Client: The target is a polyketide cyclase from Micrococcales: MIHDDIVSQETYWEVASVPVVTQGRAVIDVPASTAWALLADYANDPLWRKGVTRMDQRPQGLVCDGAHVVEELRILGRTVVTQIELHDVQPGTSFAWRAIDGPGAHGTRAIIPLGSARCEIRTYREITLRGLDRLLHPVVSWSMARTERDDLRRAAALVAEHAASR

The starting minibinder is: QDDEERERRIRDLEEIKDLFLELLSDDDDDDDDDDEKEEELRETVEEYFEIAIKHPDDAADSFGSVLAAFAYFNN

Structure prediction before any mutation:
Amino acid sequence: MIHDDIVSQETYWEVASVPVVTQGRAVIDVPASTAWALLADYANDPLWRKGVTRMDQRPQGLVCDGAHVVEELRILGRTVVTQIELHDVQPGTSFAWRAIDGPGAHGTRAIIPLGSARCEIRTYREITLRGLDRLLHPVVSWSMARTERDDLRRAAALVAEHAASR
Amino acid sequence: QDDEERERRIRDLEEIKDLFLELLSDDDDDDDDDDEKEEELRETVEEYFEIAIKHPDDAADSFGSVLAAFAYFNN
């Protein structure tokens, strides 16, 4: 059904957006507090997140409400700089983040105890694709799920290795 | 000149396409030998860039939200 709105639909397409939503989890054989100390400190992200070359959280240290994080990544031959703000921090347990600029993104990172000697990291994110980039939604979804699984394996290994060296 | 800038945009899009196709065949990942799925995704990438290259003036900031999506992975 096409009428005089064809131009309007093309304009709508160019500004229209669609989310990519992904969730991840991994079990870690350490107490939740041990995992939190490493995985709720963005300075450690370069050790487990693929492509992250620099992280600068202000104030430095564990996540807190209103903290501002600038991150630098190398992706597809390009250097990408992002800025997020942290909110809804529940110390030892979880926090939320949101993009300050760009096309839109937000999510959470949580550490859930599974008894006294184990825990589970859980991540959630919703990221906006705009305009023509929406055609790549299945490719982005697939790539992110693959990388998410690999990064969480590295995070679990990092935490376990750190705990063993104590 | 407009022609020189359009040529540069097309060249940039072709470079990004090649890197994106390399990403799809990343050998750091073990496992799935689902050649049909990988081929389908490759075709989708080719179609996207075919459109973008034909309309380089309309492709300003094209690919930008994809780059942003990758930047927020596991954030």

Consultant: Every structure and outcome here is computed, and none has been checked by experiment.

Client: What comes of L to W at position 41, F to M at 70 and F to Y at 73?

Consultant: A large predicted loss. In the binder's third helix, M70 keeps target I75 but gives up L76 and S143, while Y73 leaves target T147. W41 keeps the old contacts. Losing the ring at 70 may leave a hydrophobic patch uncovered.

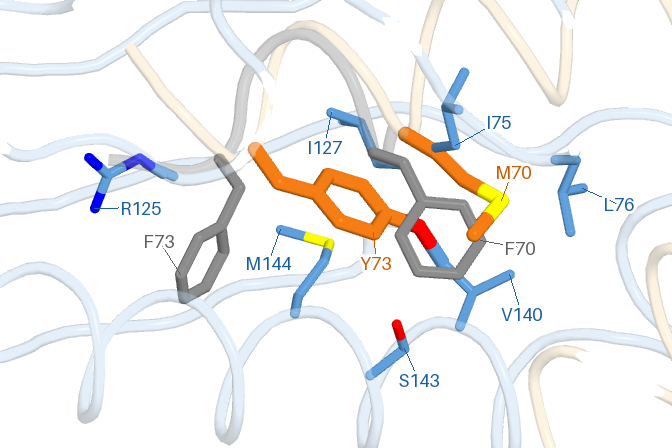
F73Y and F70M near target I75, L76 and M144, with old side chains gray, new ones orange and target residues blue. These views use one predicted model apiece and draw its polar contacts as dashes; only those that persist from model to model count as bonds in the text.

Client: And D to E at position 12, S to L at 62 and Y to F at 72?

Consultant: They are predicted to be harmless, with no gain, so the start remains the template. The longer E12 forms a salt bridge with target R78, and L62 finds no lasting partner. F72 fills the same pocket, lined by target I84, W97 and I127, suggesting the hydroxyl is dispensable.

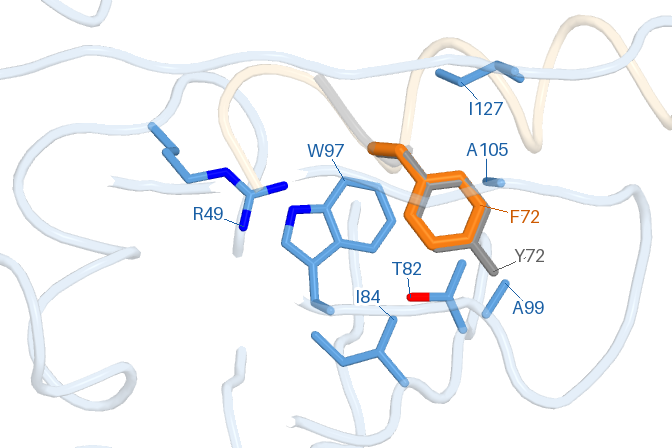
Y72F among target T82, I84, W97 and I127.

Client: How about F to T at position 63, F to A at 73 and N to R at 74?

Consultant: No real change is predicted. T63 abandons target L76 and L136, and R74 trades bonds with target D151 for contacts around K50. Little A73 still reaches target M144, so a ring seems optional there.

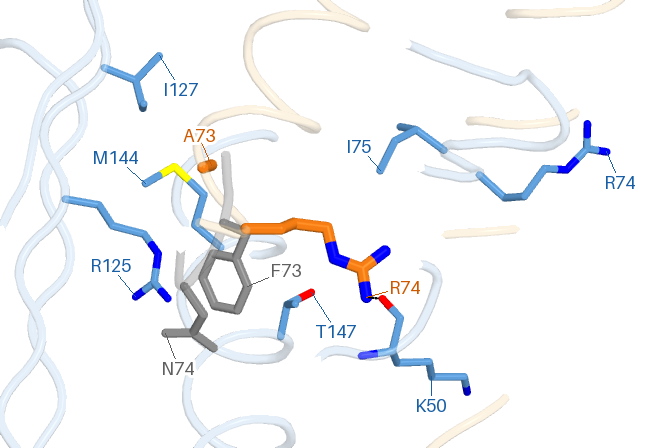
N74R and F73A near target K50, R125 and M144, with the old binder laid onto the new pose.

Client: Take L to Y at position 19, L to W at 41 and S to D at 62.

Consultant: This candidate is expected to hurt. Y19 adds target G77, but W41, in the second helix, loses target P138, and D62 holds nothing. Tryptophan may be too bulky here, though its effect is not isolated.

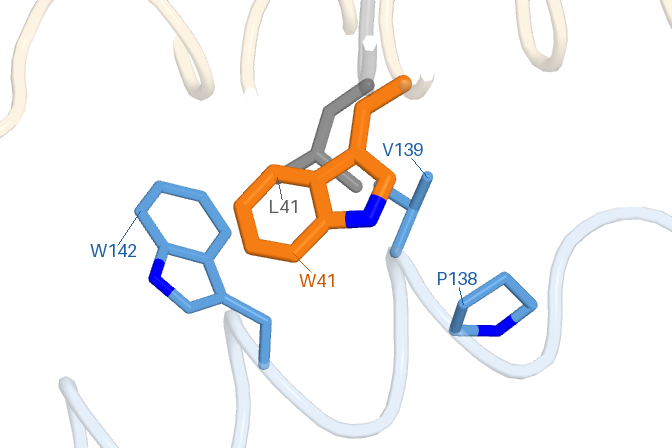
L41W beside target P138, V139 and W142.

Client: What about I to E at position 16, Y to W at 48 and Y to F at 72?

Consultant: The predicted effect is neutral. E16 lets go of target R78, while F72 retains most of its pocket. W48 loses the hydrogen bond to target D133 but lies against L135 and L136, perhaps compensating with hydrophobic contact.

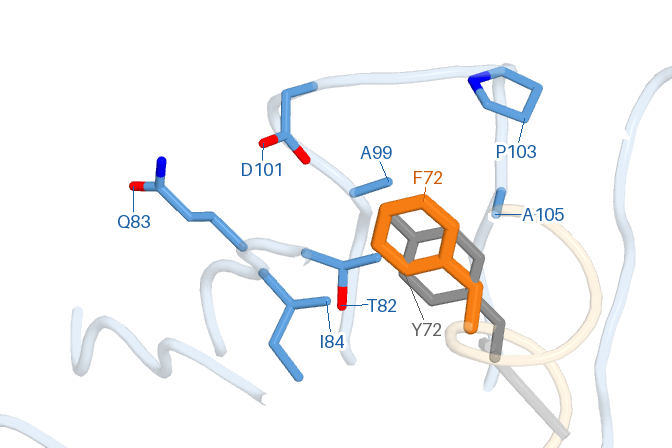
Y72F near target T82, I84 and A105.

Client: Suppose we use K to I at position 37, F to D at 70 and N to E at 75.

Consultant: That is predicted to destabilize the complex. I37 leaves target W142. D70 bonds to target S143 but forfeits I75 and L76. The terminal E75 loses asparagine's bonds to target Y42, E71 and R109, possibly because that glutamate repels it.

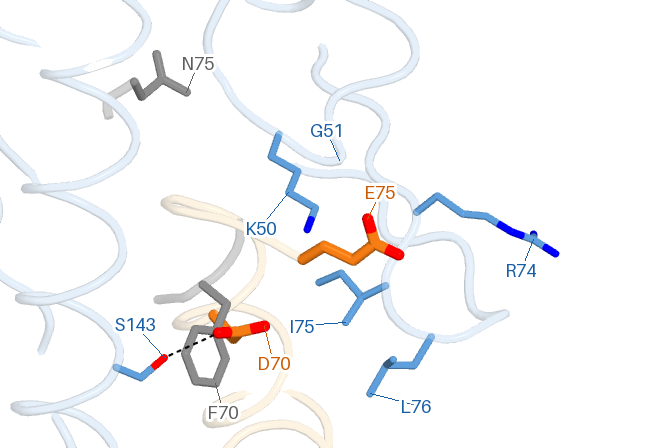
N75E and F70D near target K50, I75 and S143, with the old binder laid onto the new pose.

Client: Consider D to R at position 28, Y to F at 48 and F to Y at 73.

Consultant: These replacements are predicted to be harmful. Loop position 28 stays unengaged, and Y73 keeps phenylalanine's contacts. F48 cannot hydrogen-bond to target D133, a possible cost, although the W48 candidate tolerates losing that bond.

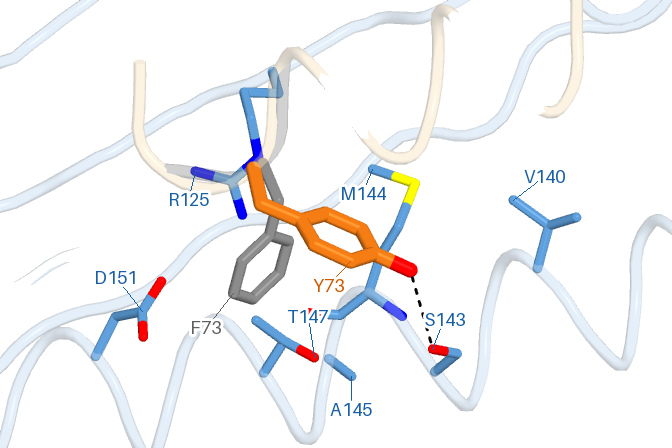
F73Y beside target M144 and T147.

Client: How do L to R at position 23, K to L at 37 and G to K at 64 fare?

Consultant: They are predicted to impair binding. R23 bonds to target S143 and T147 but brings positive charge near R146, which may offset that. L37 only grazes target W142, K64 has no partner, and the binder's backbone bonds to target D133 at 63 and 65 disappear.

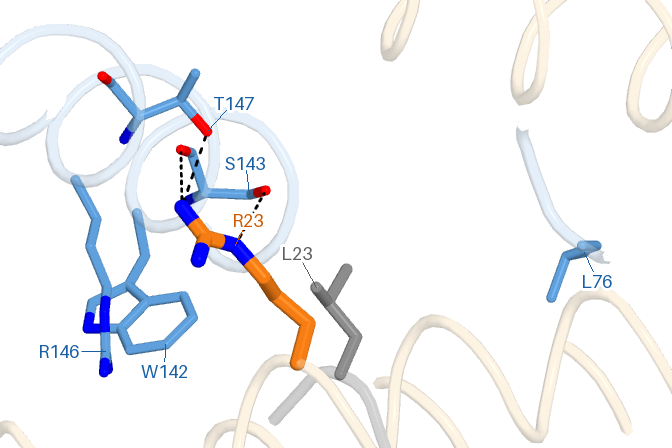
L23R near target S143, R146 and T147.

Client: What of T to I at position 44, Y to F at 72 and F to A at 73?

Consultant: A predicted gain, and this becomes the template. I44 covers target P138 as well as V139, a nonpolar surface that should suit isoleucine. F72 keeps its pocket, A73 keeps target M144 and T147, and both backbones bond to target R125. Those two replacements also appear in neutral candidates, which points toward I44 without isolating it.

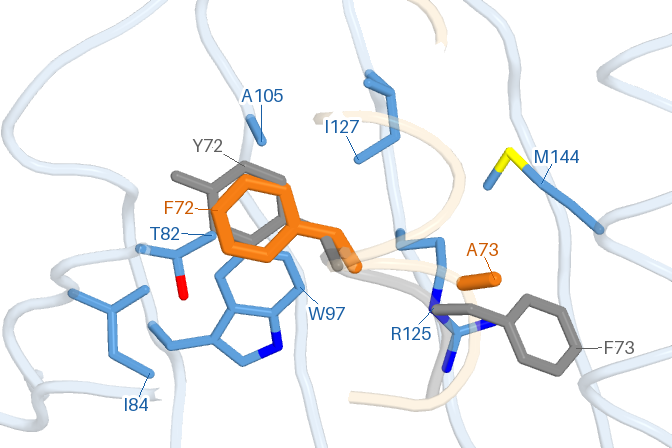
Y72F and F73A among target W97, R125, I127 and M144.

Client: On that template, try L to Y at position 13, E to Y at 40 and N to Q at 74.

Consultant: The combination is expected to hurt. Y13 stays clear of the target, and Y40 gains target P138. Q74 loses the bond to target D151, while binder F20 and L24 slip off target L136 and V139, respectively. The cause is uncertain.

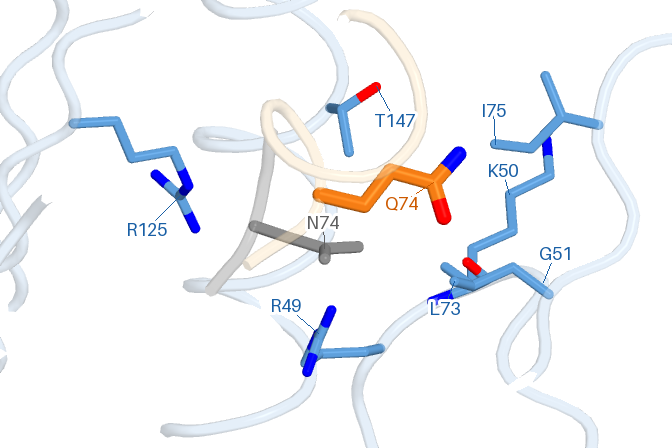
N74Q near target R49, L73 and T147.

Client: And Y to H at position 48, N to H at 74 and N to H at 75?

Consultant: They are predicted to be very harmful. H48 no longer bonds to target D133, and H74 loses target D151. H75 keeps target E71 and W97 but leaves Y42. Histidine at 48 may also cover the neighboring target leucines less well than tyrosine.

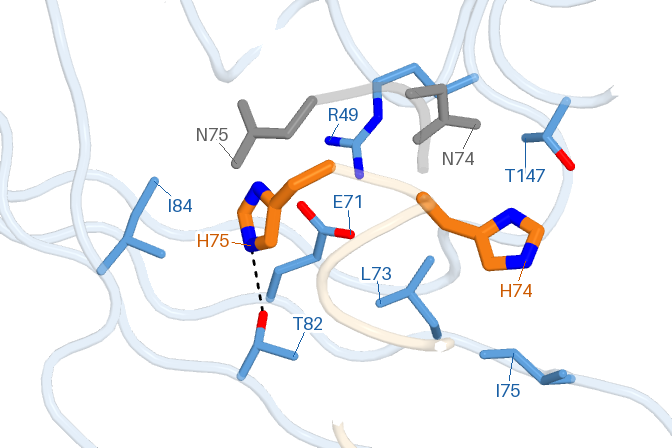
N75H and N74H near target R49, E71 and T147.

Client: What happens with I to W at position 16, F to W at 20 and N to E at 74?

Consultant: The result is a predicted loss. Both first-helix tryptophans reach target L76, but binder F63 loses it, perhaps crowded out. E74 gives up target D151, plausibly because both are acidic.

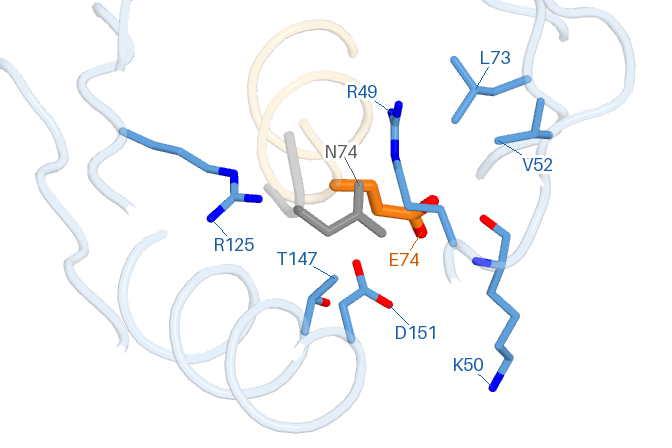
N74E near target R49, T147 and D151.

Client: Then Y to F at position 48, F to G at 72 and N to H at 74?

Consultant: This is predicted to destabilize the complex. G72 has no side chain for the pocket, and the binder shifts, with H74 moving against target T82, W97 and A105. F48 again lacks the bond to target D133. Removing the anchoring ring at 72 is a likely contributor.

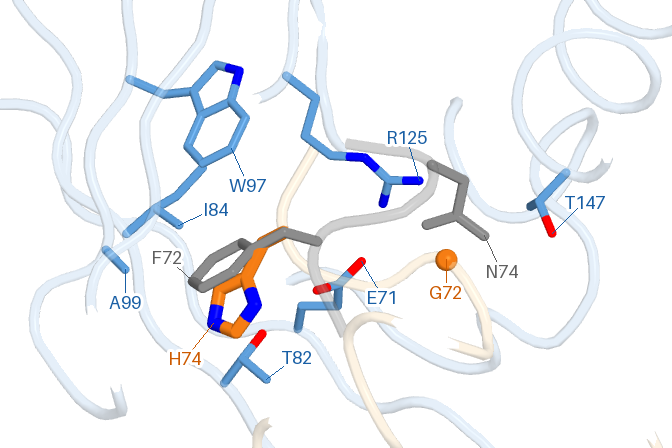
N74H and F72G near target T82, I84 and W97, with the old binder laid onto the new pose.

Client: How about L to K at position 41, A to I at 71 and A to Q at 73?

Consultant: Binding is predicted to be impaired. The binder repositions: K41 loses target P138, I71 drops its backbone bond to target R49, and Q73 leaves target M144 and T147. The alanines flanking binder F72 may fit more easily than these larger residues.

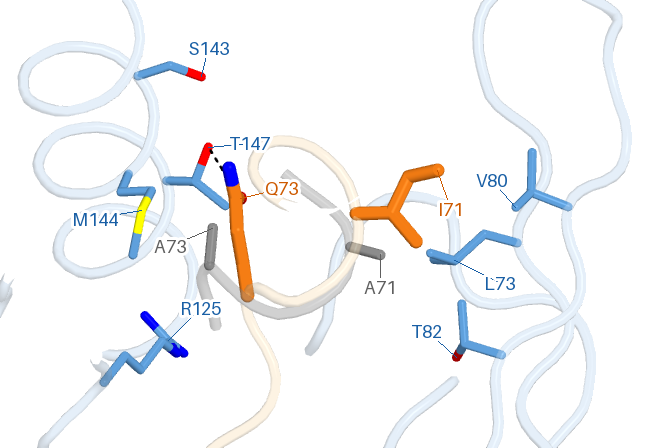
A73Q and A71I near target L73, R125 and M144.

Client: Take F to L at position 20, A to I at 69 and N to H at 75.

Consultant: They are predicted to be helpful, and form the new template. Where A69 touches only target I127, I69 spans P103, L129, D133 and V140, probably filling spare room. L20 exchanges target L136 for L76. H75 bonds to target E71 and rests against I84 and W97. It also occurs in a badly faring candidate, so credit stays with the combination.

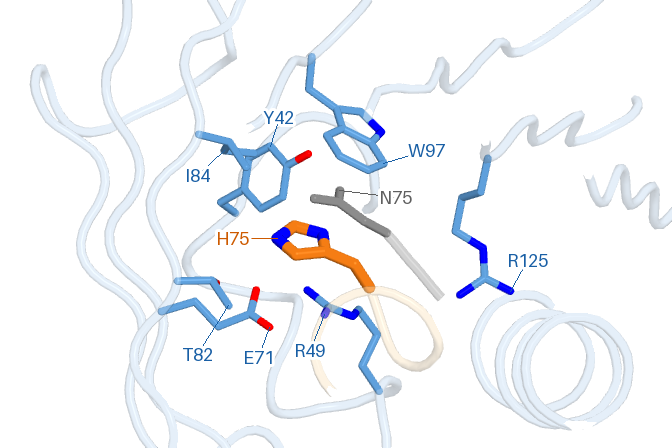
N75H among target R49, E71, I84 and W97.

Client: From there, what about D to A at position 27, Y to H at 48 and N to Q at 74?

Consultant: A loss is predicted. A27 gains target W142 and R146, and Q74 still touches target T147 but no longer bonds to it. H48 retains the bond to target D133, so that bond alone seems insufficient. The contacts offer no clear explanation.

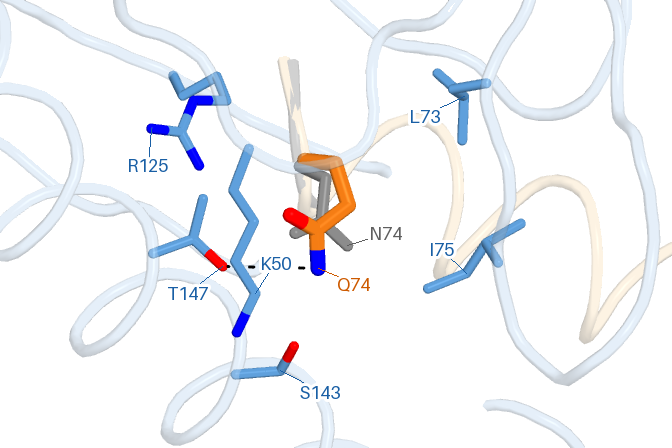
N74Q near target I75 and T147.

Client: And R to K at position 6, D to P at 28 and N to Q at 74?

Consultant: These are predicted to be harmless but no better, so the template stands. K6 stays off the target, and P28 only brushes target R146. Q74 behaves as in the previous candidate, suggesting that the loss there comes from position 27 or 48.

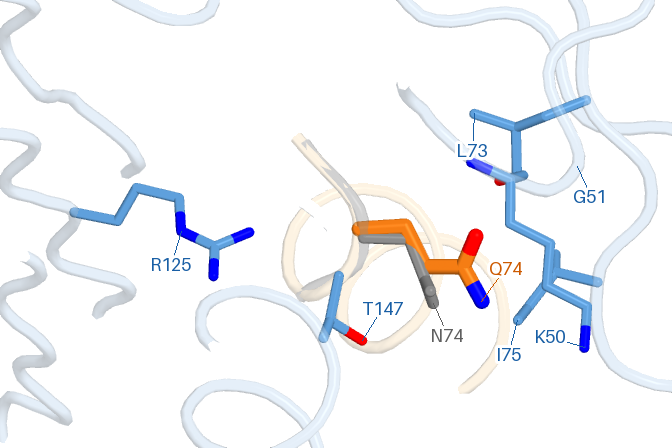
N74Q beside target L73, I75 and T147.

Client: Which design is best overall?

Consultant: The one carrying L20, I44, I69, F72, A73 and H75, a large predicted gain over the start, with a confidently modelled interface: QDDEERERRIRDLEEIKDLLLELLSDDDDDDDDDDEKEEELREIVEEYFEIAIKHPDDAADSFGSVLAIFAFANH

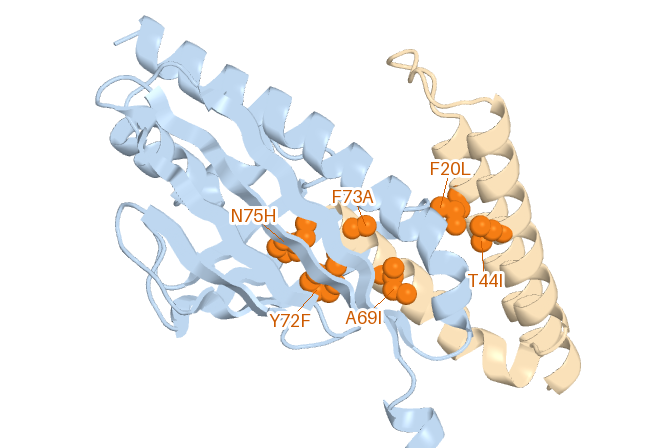
The final complex, with the target pale blue, the binder pale orange and side chains that differ from the start as orange spheres.

Client: What does this target want from a binder?

Consultant: The predictions favor a third helix anchored by hydrophobic side chains: isoleucine at 69 against target L129 and V140, phenylalanine at 70 over target I75 and L76, and an aromatic ring at 72 in the target's W97 pocket, flanked by alanines. At 75, asparagine or histidine can bond to target E71.

On the other helices, they favor aliphatic residues at 20, 41 and 44 around target V139, and tyrosine at 48 between target L132, D133 and L136, with tryptophan tolerated there. Binder D12 and E15 complement target R78.

Since replacements come in groups, the warnings are tentative. The predictions disfavor removing the rings at 70 or 72, tryptophan or lysine at 41, phenylalanine or histidine at 48, tyrosine or glutamine at 73, acids at 74 or 75, and positive charge at 23 beside target R146.